# A minibinder for a DUF6692 domain-containing protein

Our target was a DUF6692 domain-containing protein from the Rhizobium/Agrobacterium group.

Target sequence: MKNSLLSLLLLTSASLLSGCGEREAADDIISPPRSEEAARVLSGEEAIAGADIPTLDPATMVDAEIAKVLGSPAQCTFRYTSAGKPILALKGTPGGTATTAVLKVNAHLVELQPAGGDGNLVLTSGPISVTLAADDVQAEEKVEADMVFAIGESLRVGYSGYYQCGG

Starting binder: PEFRVSVRELDDGTIEVVVRAEEDPDAAVRIGLEVSRELRRRIAPTDPPRSLRIAYRPDRPPLEPGDFTVRR

Here is the predicted structure of the unmutated complex.
């Protein structure tokens, strides 16, 4: 009659049940949250509160996070790798008083303002300081550039990466 | 002045350069960036593979082994 077919179906069902349990547990544990969507906009001082400062690096950002702070797409970006996501995004005239920028650190978005000074572009929010060194701060083609990320006297880290405007 | 420099590749493909100078942290930053750009030129003389990232941390102790001294 149908007993052998039912046994085969039960074995298949057991595999599905095992898969379902593992997937549900995995989703609860490793579900890819939109952490970038959950990131709050804080001042530099608030963003690093309670952090293990020497371990911090700027994180990559998605377009929605950048637009949340800048109110528009970035005009210029700095990236760790040639094809990676931005870790610094700017709008306005780079090196001018209209420049604003955003970075992500300690899972928080931080708006940066120009700090003045000659030469390189310097951007700050409280103890956070970013210095961008590029031969052409308005370069529309991707160029190699340096970025120094500093937090007071507690952290100073440099990155050799890529800078581009207009893209 | 002498600067202690260590270089290693991390598990995520980042090449980390650590530079320490006892009395001149700004010079350590400049040396670290110079070493990092030179390493990029030697390892990837054209546009590098997308996973290559070069970073330095002048406030961390040099890694062992592979420490060396750079004079400027």
């Amino acid at each position: 009659m149908k007993n052998s077919l039912l046994s085969l179906l039960l074995l298949t069902s057991a595999s599905l049940l095992s898969g379902c349990g593992e997937r549900e547990a995995a989703d609860d544990i490793i579900s890819p949250p939109r952490s970038e969507e959950a990131a709050r906009v804080l001042s530099g001082e608030e963003a690093i509160a309670g952090a293990d400062i020497p371990t911090l690096d700027p994180a990559t950002m998605v377009d929605a996070e950048i637009a949340k702070v800048l109110g528009s797409p970035a005009q210029c970006t700095f990236r760790y790798t040639s094809a990676g996501k931005p870790i610094l995004a700017l709008k306005g005239t780079p090196g001018g008083t209209a420049t604003t920028a955003v970075l992500k650190v300690n899972a928080h978005l931080v708006e940066l303002q120009p700090a003045g000074g000659d030469g390189n572009l310097v951007l700050t929010s409280g103890p956070i300081s970013v210095t961008l060194a590029a031969d052409d701060v308005q370069a529309e083609e991707k160029v190699e550039a340096d970025m120094v990320f500093a937090i007071g006297e507690s952290l100073r880290v440099g990155y050799s990466g890529y800078y581009q405007c207009g893209g | 002045p002498e600067f202690r420099v260590s270089v290693r590749e991390l598990d995520d493909g980042t090449i980390e350069v650590v530079v320490r100078a006892e009395e001149d942290p700004d010079a350590a930053v400049r040396i670290g960036l110079e070493v990092s750009r030179e390493l990029r030129r030697r390892i990837a003389p054209t546009d590098p593979p997308r996973s290559l990232r070069i970073a330095y941390r002048p406030d961390r102790p040099p890694l062992e082994p592979g420490d060396f001294t750079v004079r400027r």

Every structure here was predicted, and every effect on binding was computed from those models rather than measured.

## The binder's helix and third strand

We began in the binder's helix, with Arg40His. The arginine had rested against the target's Ser160 and Tyr162, hydrogen bonding to both. Computed binding went down, and the starting design remained the incumbent, our best so far. The variant could not be placed reliably on the target, perhaps because histidine was too short to make those bonds.

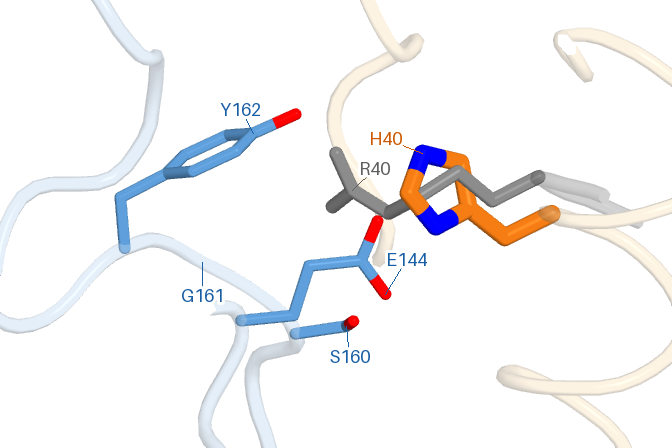
Arg40His, with the old side chain in gray, the new one in orange, and the target's Glu144, Ser160, Gly161 and Tyr162 in blue. Each close-up shows one of several predicted models, with close polar atoms joined by dashes; the text goes by what most predictions agree on, which may be fewer bonds.

Next came Leu52Phe, in the binder's third strand, where the leucine had only grazed the target's Tyr80 and Thr81. Predicted affinity was much higher, and this became the incumbent. The binder shifted, and Phe52 made a backbone hydrogen bond with the target's Ser160. Binder Leu33 gained packing against target Tyr159 and Ser160, and binder Arg40 formed a salt bridge with target Glu144, although binder Asp47 lost its bond to target Ser82. The ring probably helped indirectly, by changing how the binder sat.

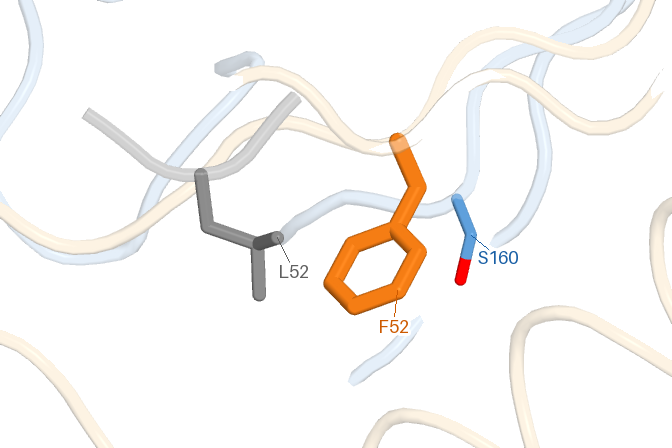
Leu52Phe beside the target's Ser160, with the old binder laid onto the new pose.

The following step combined Leu33Phe, Pro49Tyr and Ser51His. In the helix, Leu33 had covered the target's Asp146, Gly158, Tyr159 and Ser160. In the loop, Pro49 had touched target Thr81 and Ala83, and in the strand, Ser51 had met target Tyr80. Computed binding fell sharply. On the target, Phe33 traded Ser160 for Val148, Tyr49 kept only Ala83, and His51 stayed against Tyr80. Binder Arg40 also lost its salt bridge. Extra bulk may have spoiled the fit, but we could not single out one substitution.

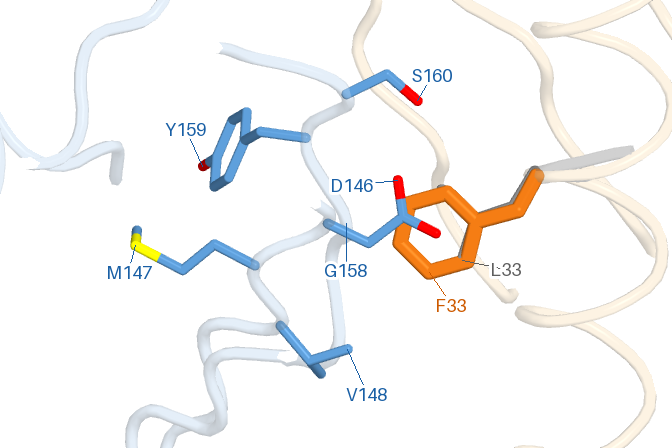
Leu33Phe near the target's Asp146, Val148 and Gly158 through Ser160.

Then came Val29Leu, Arg50Pro and Phe52Ile. The helix's Val29 had leaned on target Arg156, the loop's Arg50 had brushed target Tyr80 and Thr81, and Phe52 had paired with target Ser160. This variant's predicted affinity was far lower. Leu29 added contact with target Val157 and Ile52 kept the backbone bond, but binder Leu33 lost its hold on target Gly158, Tyr159 and Ser160. Together, the substitutions may have eased the helix away.

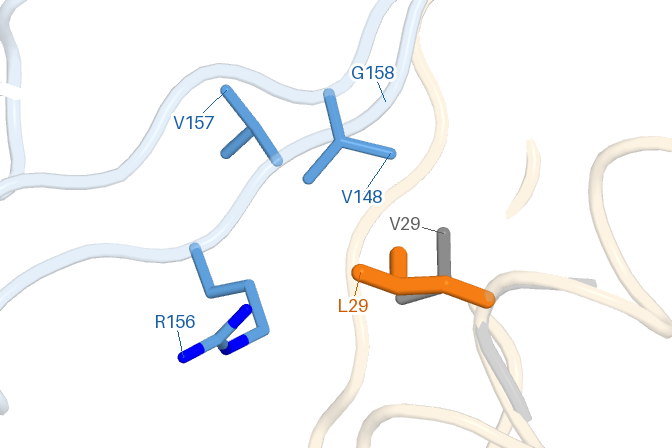
Val29Leu near the target's Val148, Arg156, Val157 and Gly158.

Arg37Tyr replaced a helix arginine that had formed salt bridges with the target's Glu144 and Asp146. Computed binding dropped steeply. The tyrosine found no lasting contact, and the binder shifted. A neutral ring was presumably a poor stand-in for a flexible, positive side chain facing an acidic patch.

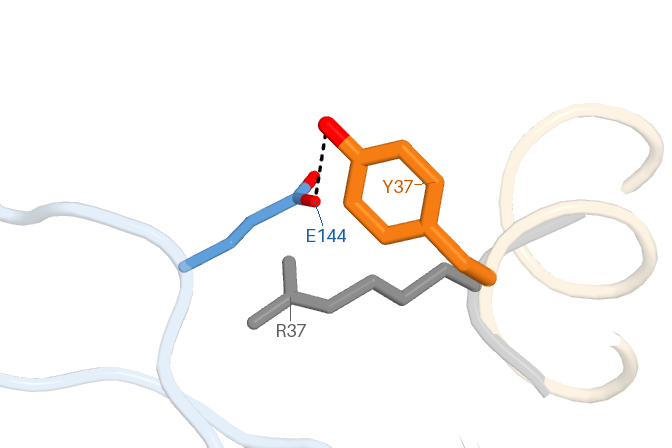
Arg37Tyr with the target's Glu144.

## The strand and its flanking loops

We moved to the loop before the strand with Pro49Asp. The proline had sat against the target's Thr81 and Ala83. Predicted affinity was essentially unchanged, so the incumbent stayed. The aspartate kept target Thr81 and gave up Ala83, while hydrogen bonding to the backbone of target Ser82. It looked like an even exchange.

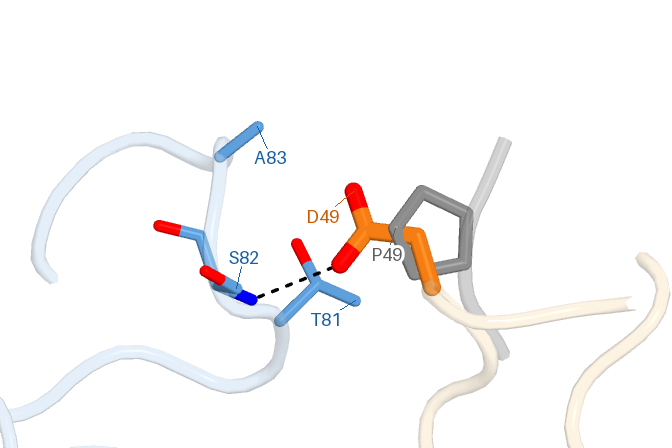
Pro49Asp beside the target's Thr81, Ser82 and Ala83.

Along the strand, Arg53Gln changed a residue that had lain against the target's Asp57 and Tyr159, with a salt bridge to the aspartate. Computed binding went down a long way. No dependable binding arrangement emerged. Glutamine could offer hydrogen bonds but no charge, which suggested that the salt bridge mattered.

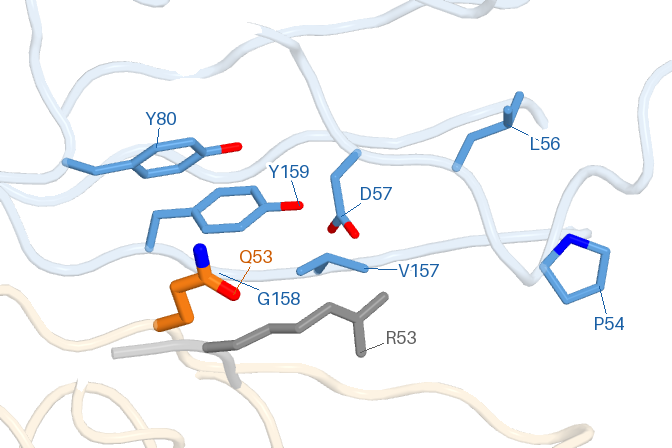
Arg53Gln among target residues including Asp57, Val157 and Tyr159.

Ser51Phe put a large ring where a small strand residue had touched the target's Tyr80. The result was much lower predicted affinity. Phe51 reached both Tyr80 and Tyr159 on the target, but the binder moved, its Pro25 meeting target Arg156 and its Pro49 leaving target Ala83. The ring may have won its contacts at the expense of the overall fit.

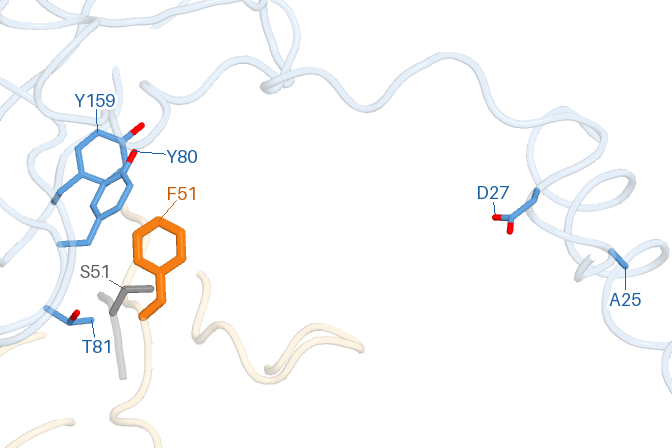
Ser51Phe near the target's Tyr80, Thr81 and Tyr159.

The next step changed a run of neighbors: Ser51Pro, Phe52Leu and Arg53Pro. On the target, the old residues had engaged Tyr80, the Ser160 backbone, and Asp57 with Tyr159, respectively. Computed binding plunged, and the binder's placement became uncertain. Because proline lacks a backbone amide hydrogen, these substitutions could well have disrupted the strand, besides removing its charge at 53.

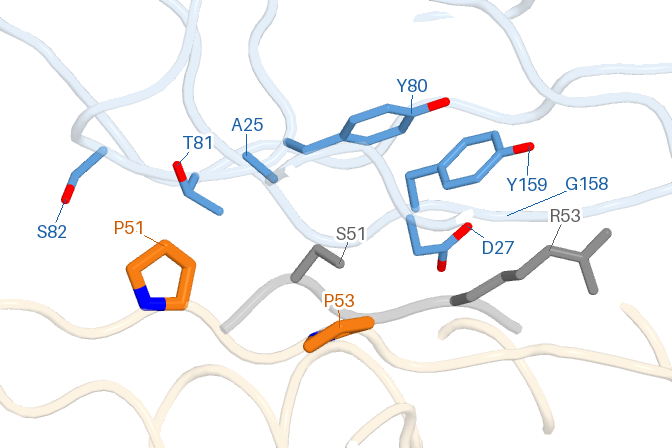
Arg53Pro and Ser51Pro, laid onto the earlier pose near the target's Tyr80, Gly158 and Tyr159.

Beyond the strand, Asp59Pro altered a loop residue that had no consistent contact with the target. Predicted affinity was lower. The proline had no such contact either, so the contacts left this result unexplained.

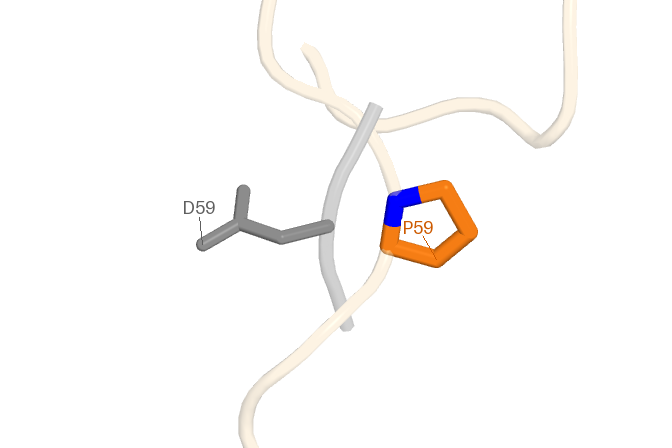
Asp59Pro, with no target residue close enough to draw.

Arg53Lys brought us back to the arginine that had engaged the target's Asp57 and Tyr159. Computed binding held about level, and the incumbent kept its arginine. Lysine preserved the salt bridge and lay against target Val157 and Tyr159, though binder Ser51 lost touch with target Tyr80. Set beside glutamine, this pointed to positive charge as the feature that counted.

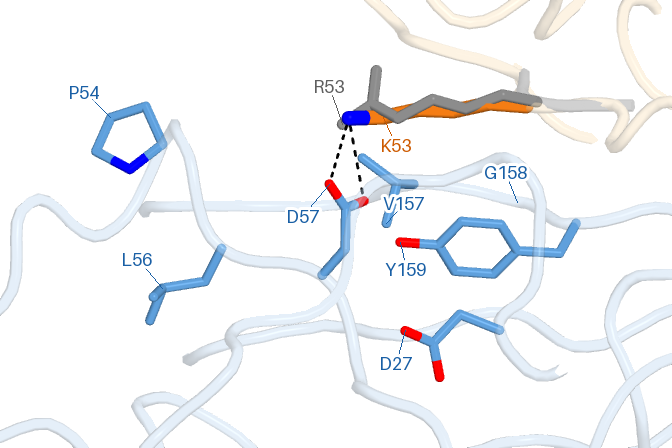
Arg53Lys with the target's Asp57, Val157 and Tyr159.

## Along the target's strand

Val29Asp placed an acid in the helix where valine had rested on the target's Arg156. Predicted affinity came out far lower. You might have expected a new salt bridge, but the models gave no trustworthy placement. The site probably favored nonpolar packing, and stripping water from an aspartate would have been costly.

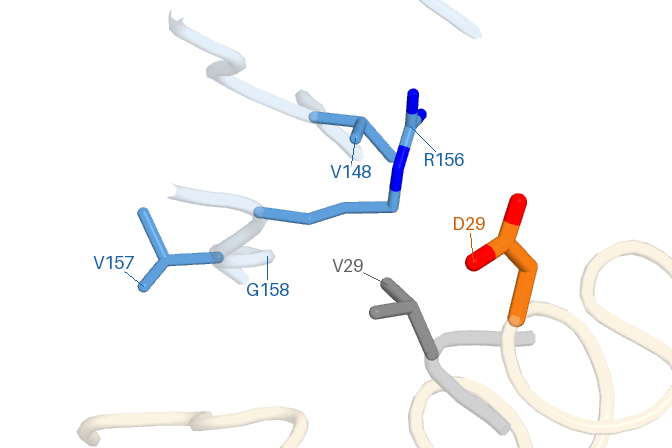
Val29Asp, laid onto the earlier pose near the target's Val148 and Arg156.

With Arg53Met, a long, neutral side chain replaced the partner of target Asp57 and Tyr159. Computed binding went down heavily. The binder adopted a different pose, with methionine against the target's Asp146, Gly158 and Ser160. Length without charge was apparently not enough to keep the strand in place.

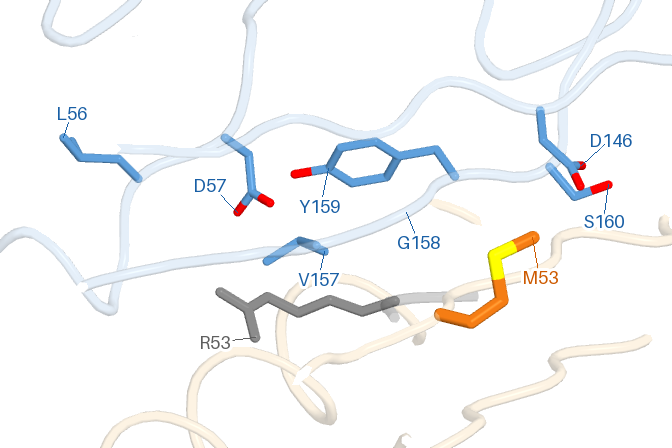
Arg53Met with target residues including Asp57, Asp146, Gly158 and Ser160.

Leu33Arg, Arg50Val and Ile54Val arrived together. Leu33 had covered target Asp146 and Gly158 through Ser160, and Arg50 had skimmed target Tyr80 and Thr81. The strand's Ile54 had touched target Gly158 and Tyr159, with a backbone bond to the glycine. Predicted affinity was much lower, and no convincing complex formed. A long, charged residue at the closely packed position 33 was a plausible cause, though it was never tested alone.

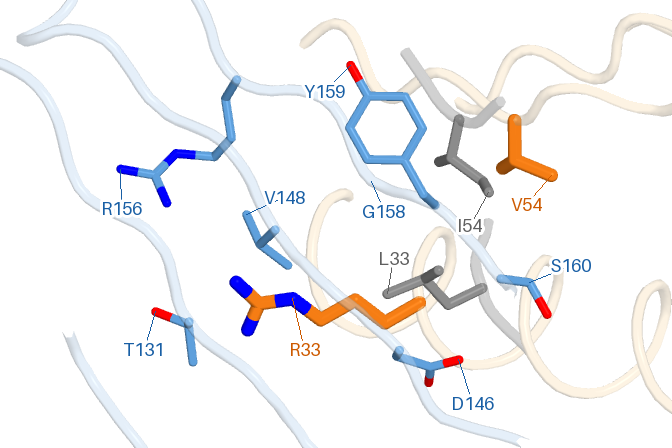
Leu33Arg and Ile54Val, laid onto the earlier pose near the target's Asp146 and Gly158 through Ser160.

Another step joined Pro49Asp, Ser51Ile and Ile54Val. On the target, the proline had contacted Thr81 and Ala83, the serine Tyr80, and the isoleucine Gly158 and Tyr159. Computed binding went up, and all three substitutions joined Phe52 in a new incumbent. Asp49 only brushed target Thr81, Ile51 lay against target Tyr80, and Val54 kept its bond and packing with target Gly158 but left Tyr159.

In the helix, Arg41 gained packing and a salt bridge with target Glu144, while Leu33 lost contact with target Ser160 and Arg40 lost its bond to that serine's backbone. The new bridge and a nonpolar partner for Tyr80 may have helped, but the credit belonged to the set.

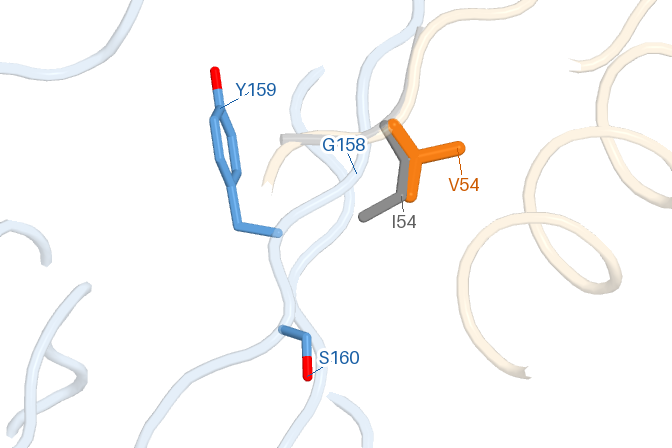
Ile54Val beside the target's Gly158, Tyr159 and Ser160.

## Where the helix turns toward the strand

On that incumbent came Pro48Val and Arg50Lys in the loop, with Tyr56Phe in the strand. The old residues had made only glancing contact with the target: the proline with Thr81, the arginine with Tyr80 and Thr81, and the tyrosine with Arg156. Predicted affinity was lower. Val48 had no steady partner, and the other two stayed peripheral. Binder Leu33 and Arg40 recovered their lost contacts with target Ser160, and Arg40 bonded to target Tyr162, but binder Arg41 stopped packing against target Glu144. That loss may have outweighed the gains.

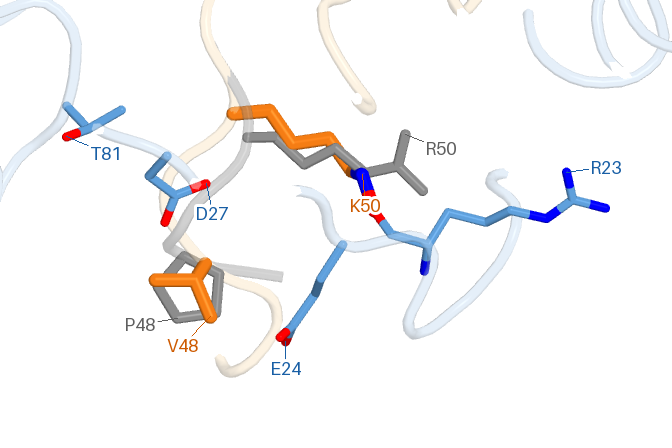
Arg50Lys and Pro48Val near the target's Arg23, Glu24, Asp27 and Thr81.

Ala44Gly removed a methyl group late in the helix, where alanine had just reached the target's Tyr162. Computed binding declined. Glycine made no stable contact. Although binder Leu33 and Arg40 again recovered contacts with target Ser160, Phe52 lost its backbone bond there and Arg41 let go of target Glu144. Glycine's flexibility may have loosened the helix.

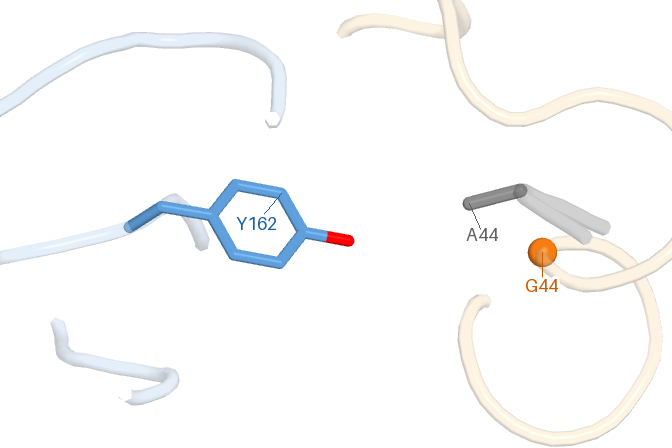
Ala44Gly with the target's Tyr162.

Phe52Leu restored the starting residue where phenylalanine had paired with the backbone of target Ser160. This gave lower predicted affinity. Leucine kept that bond and even nestled against the serine, and binder Arg40 regained its bond to the serine's backbone. However, both Arg40 and Arg41 lost their salt bridges to target Glu144. Once more, the ring seemed to act through the positioning of the helix.

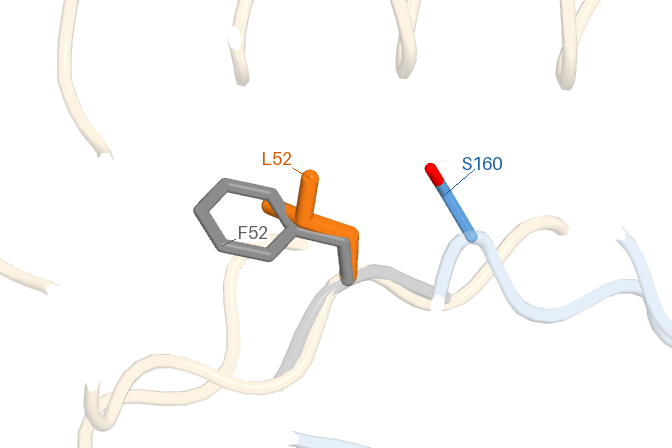
Phe52Leu beside the target's Ser160.

Asp49Ser changed a loop residue that had lightly touched the target's Thr81. Computed binding scarcely moved, and the incumbent stood. Serine made the same faint contact, suggesting that the charge here contributed little.

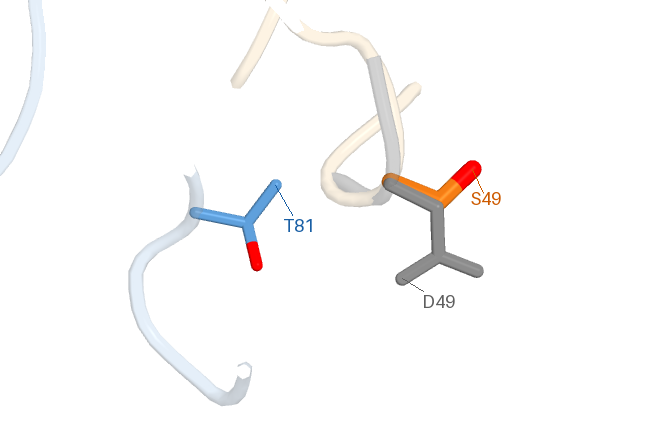
Asp49Ser beside the target's Thr81.

## The interface as a whole

The best design in the series carried Pro49Asp, Ser51Ile, Leu52Phe and Ile54Val. Its predicted affinity was far higher than that of the start, and its interface was modelled with confidence.

Final binder: PEFRVSVRELDDGTIEVVVRAEEDPDAAVRIGLEVSRELRRRIAPTDPDRIFRVAYRPDRPPLEPGDFTVRR

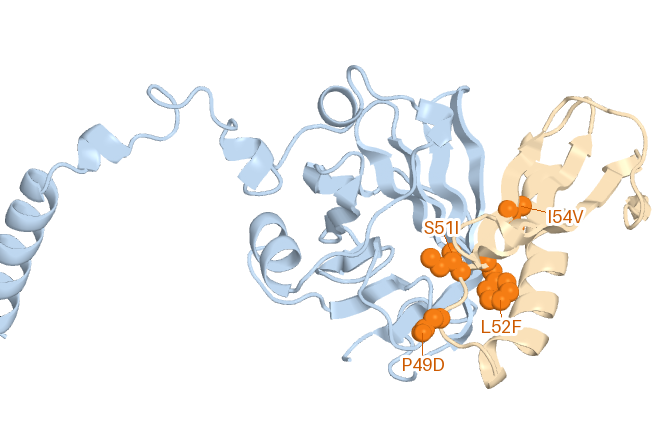
The final complex, with the target in pale blue, the binder in pale orange, and the side chains that differ from the start as orange spheres.

So what did this target want? The predictions favored a binder strand paired through the backbone at positions 52 and 54 with the target's Ser160 and Gly158. They preferred phenylalanine to leucine at 52, and arginine or lysine at 53, facing target Asp57. Isoleucine at 51, against target Tyr80, and valine at 54 were favored as part of a set, while position 49 accepted proline, aspartate or serine.

On the binder's helix, the favored design held nonpolar side chains of modest size: Val29 against target Val148 and Arg156, and Leu33 over target Asp146, Gly158 and Tyr159. Arginines at 37, 40 and 41 met the target's acidic Glu144 and Asp146, with Arg40 also reaching Ser160 and Tyr162. Binder Asp26 paired with target Arg156, though it was never varied.

The predictions argued against a neutral residue at 53, tyrosine at 37, histidine at 40, an acid at 29 and a bulky ring at 51. They also disfavored glycine at 44 and proline at 59, so even positions with little or no target contact called for care.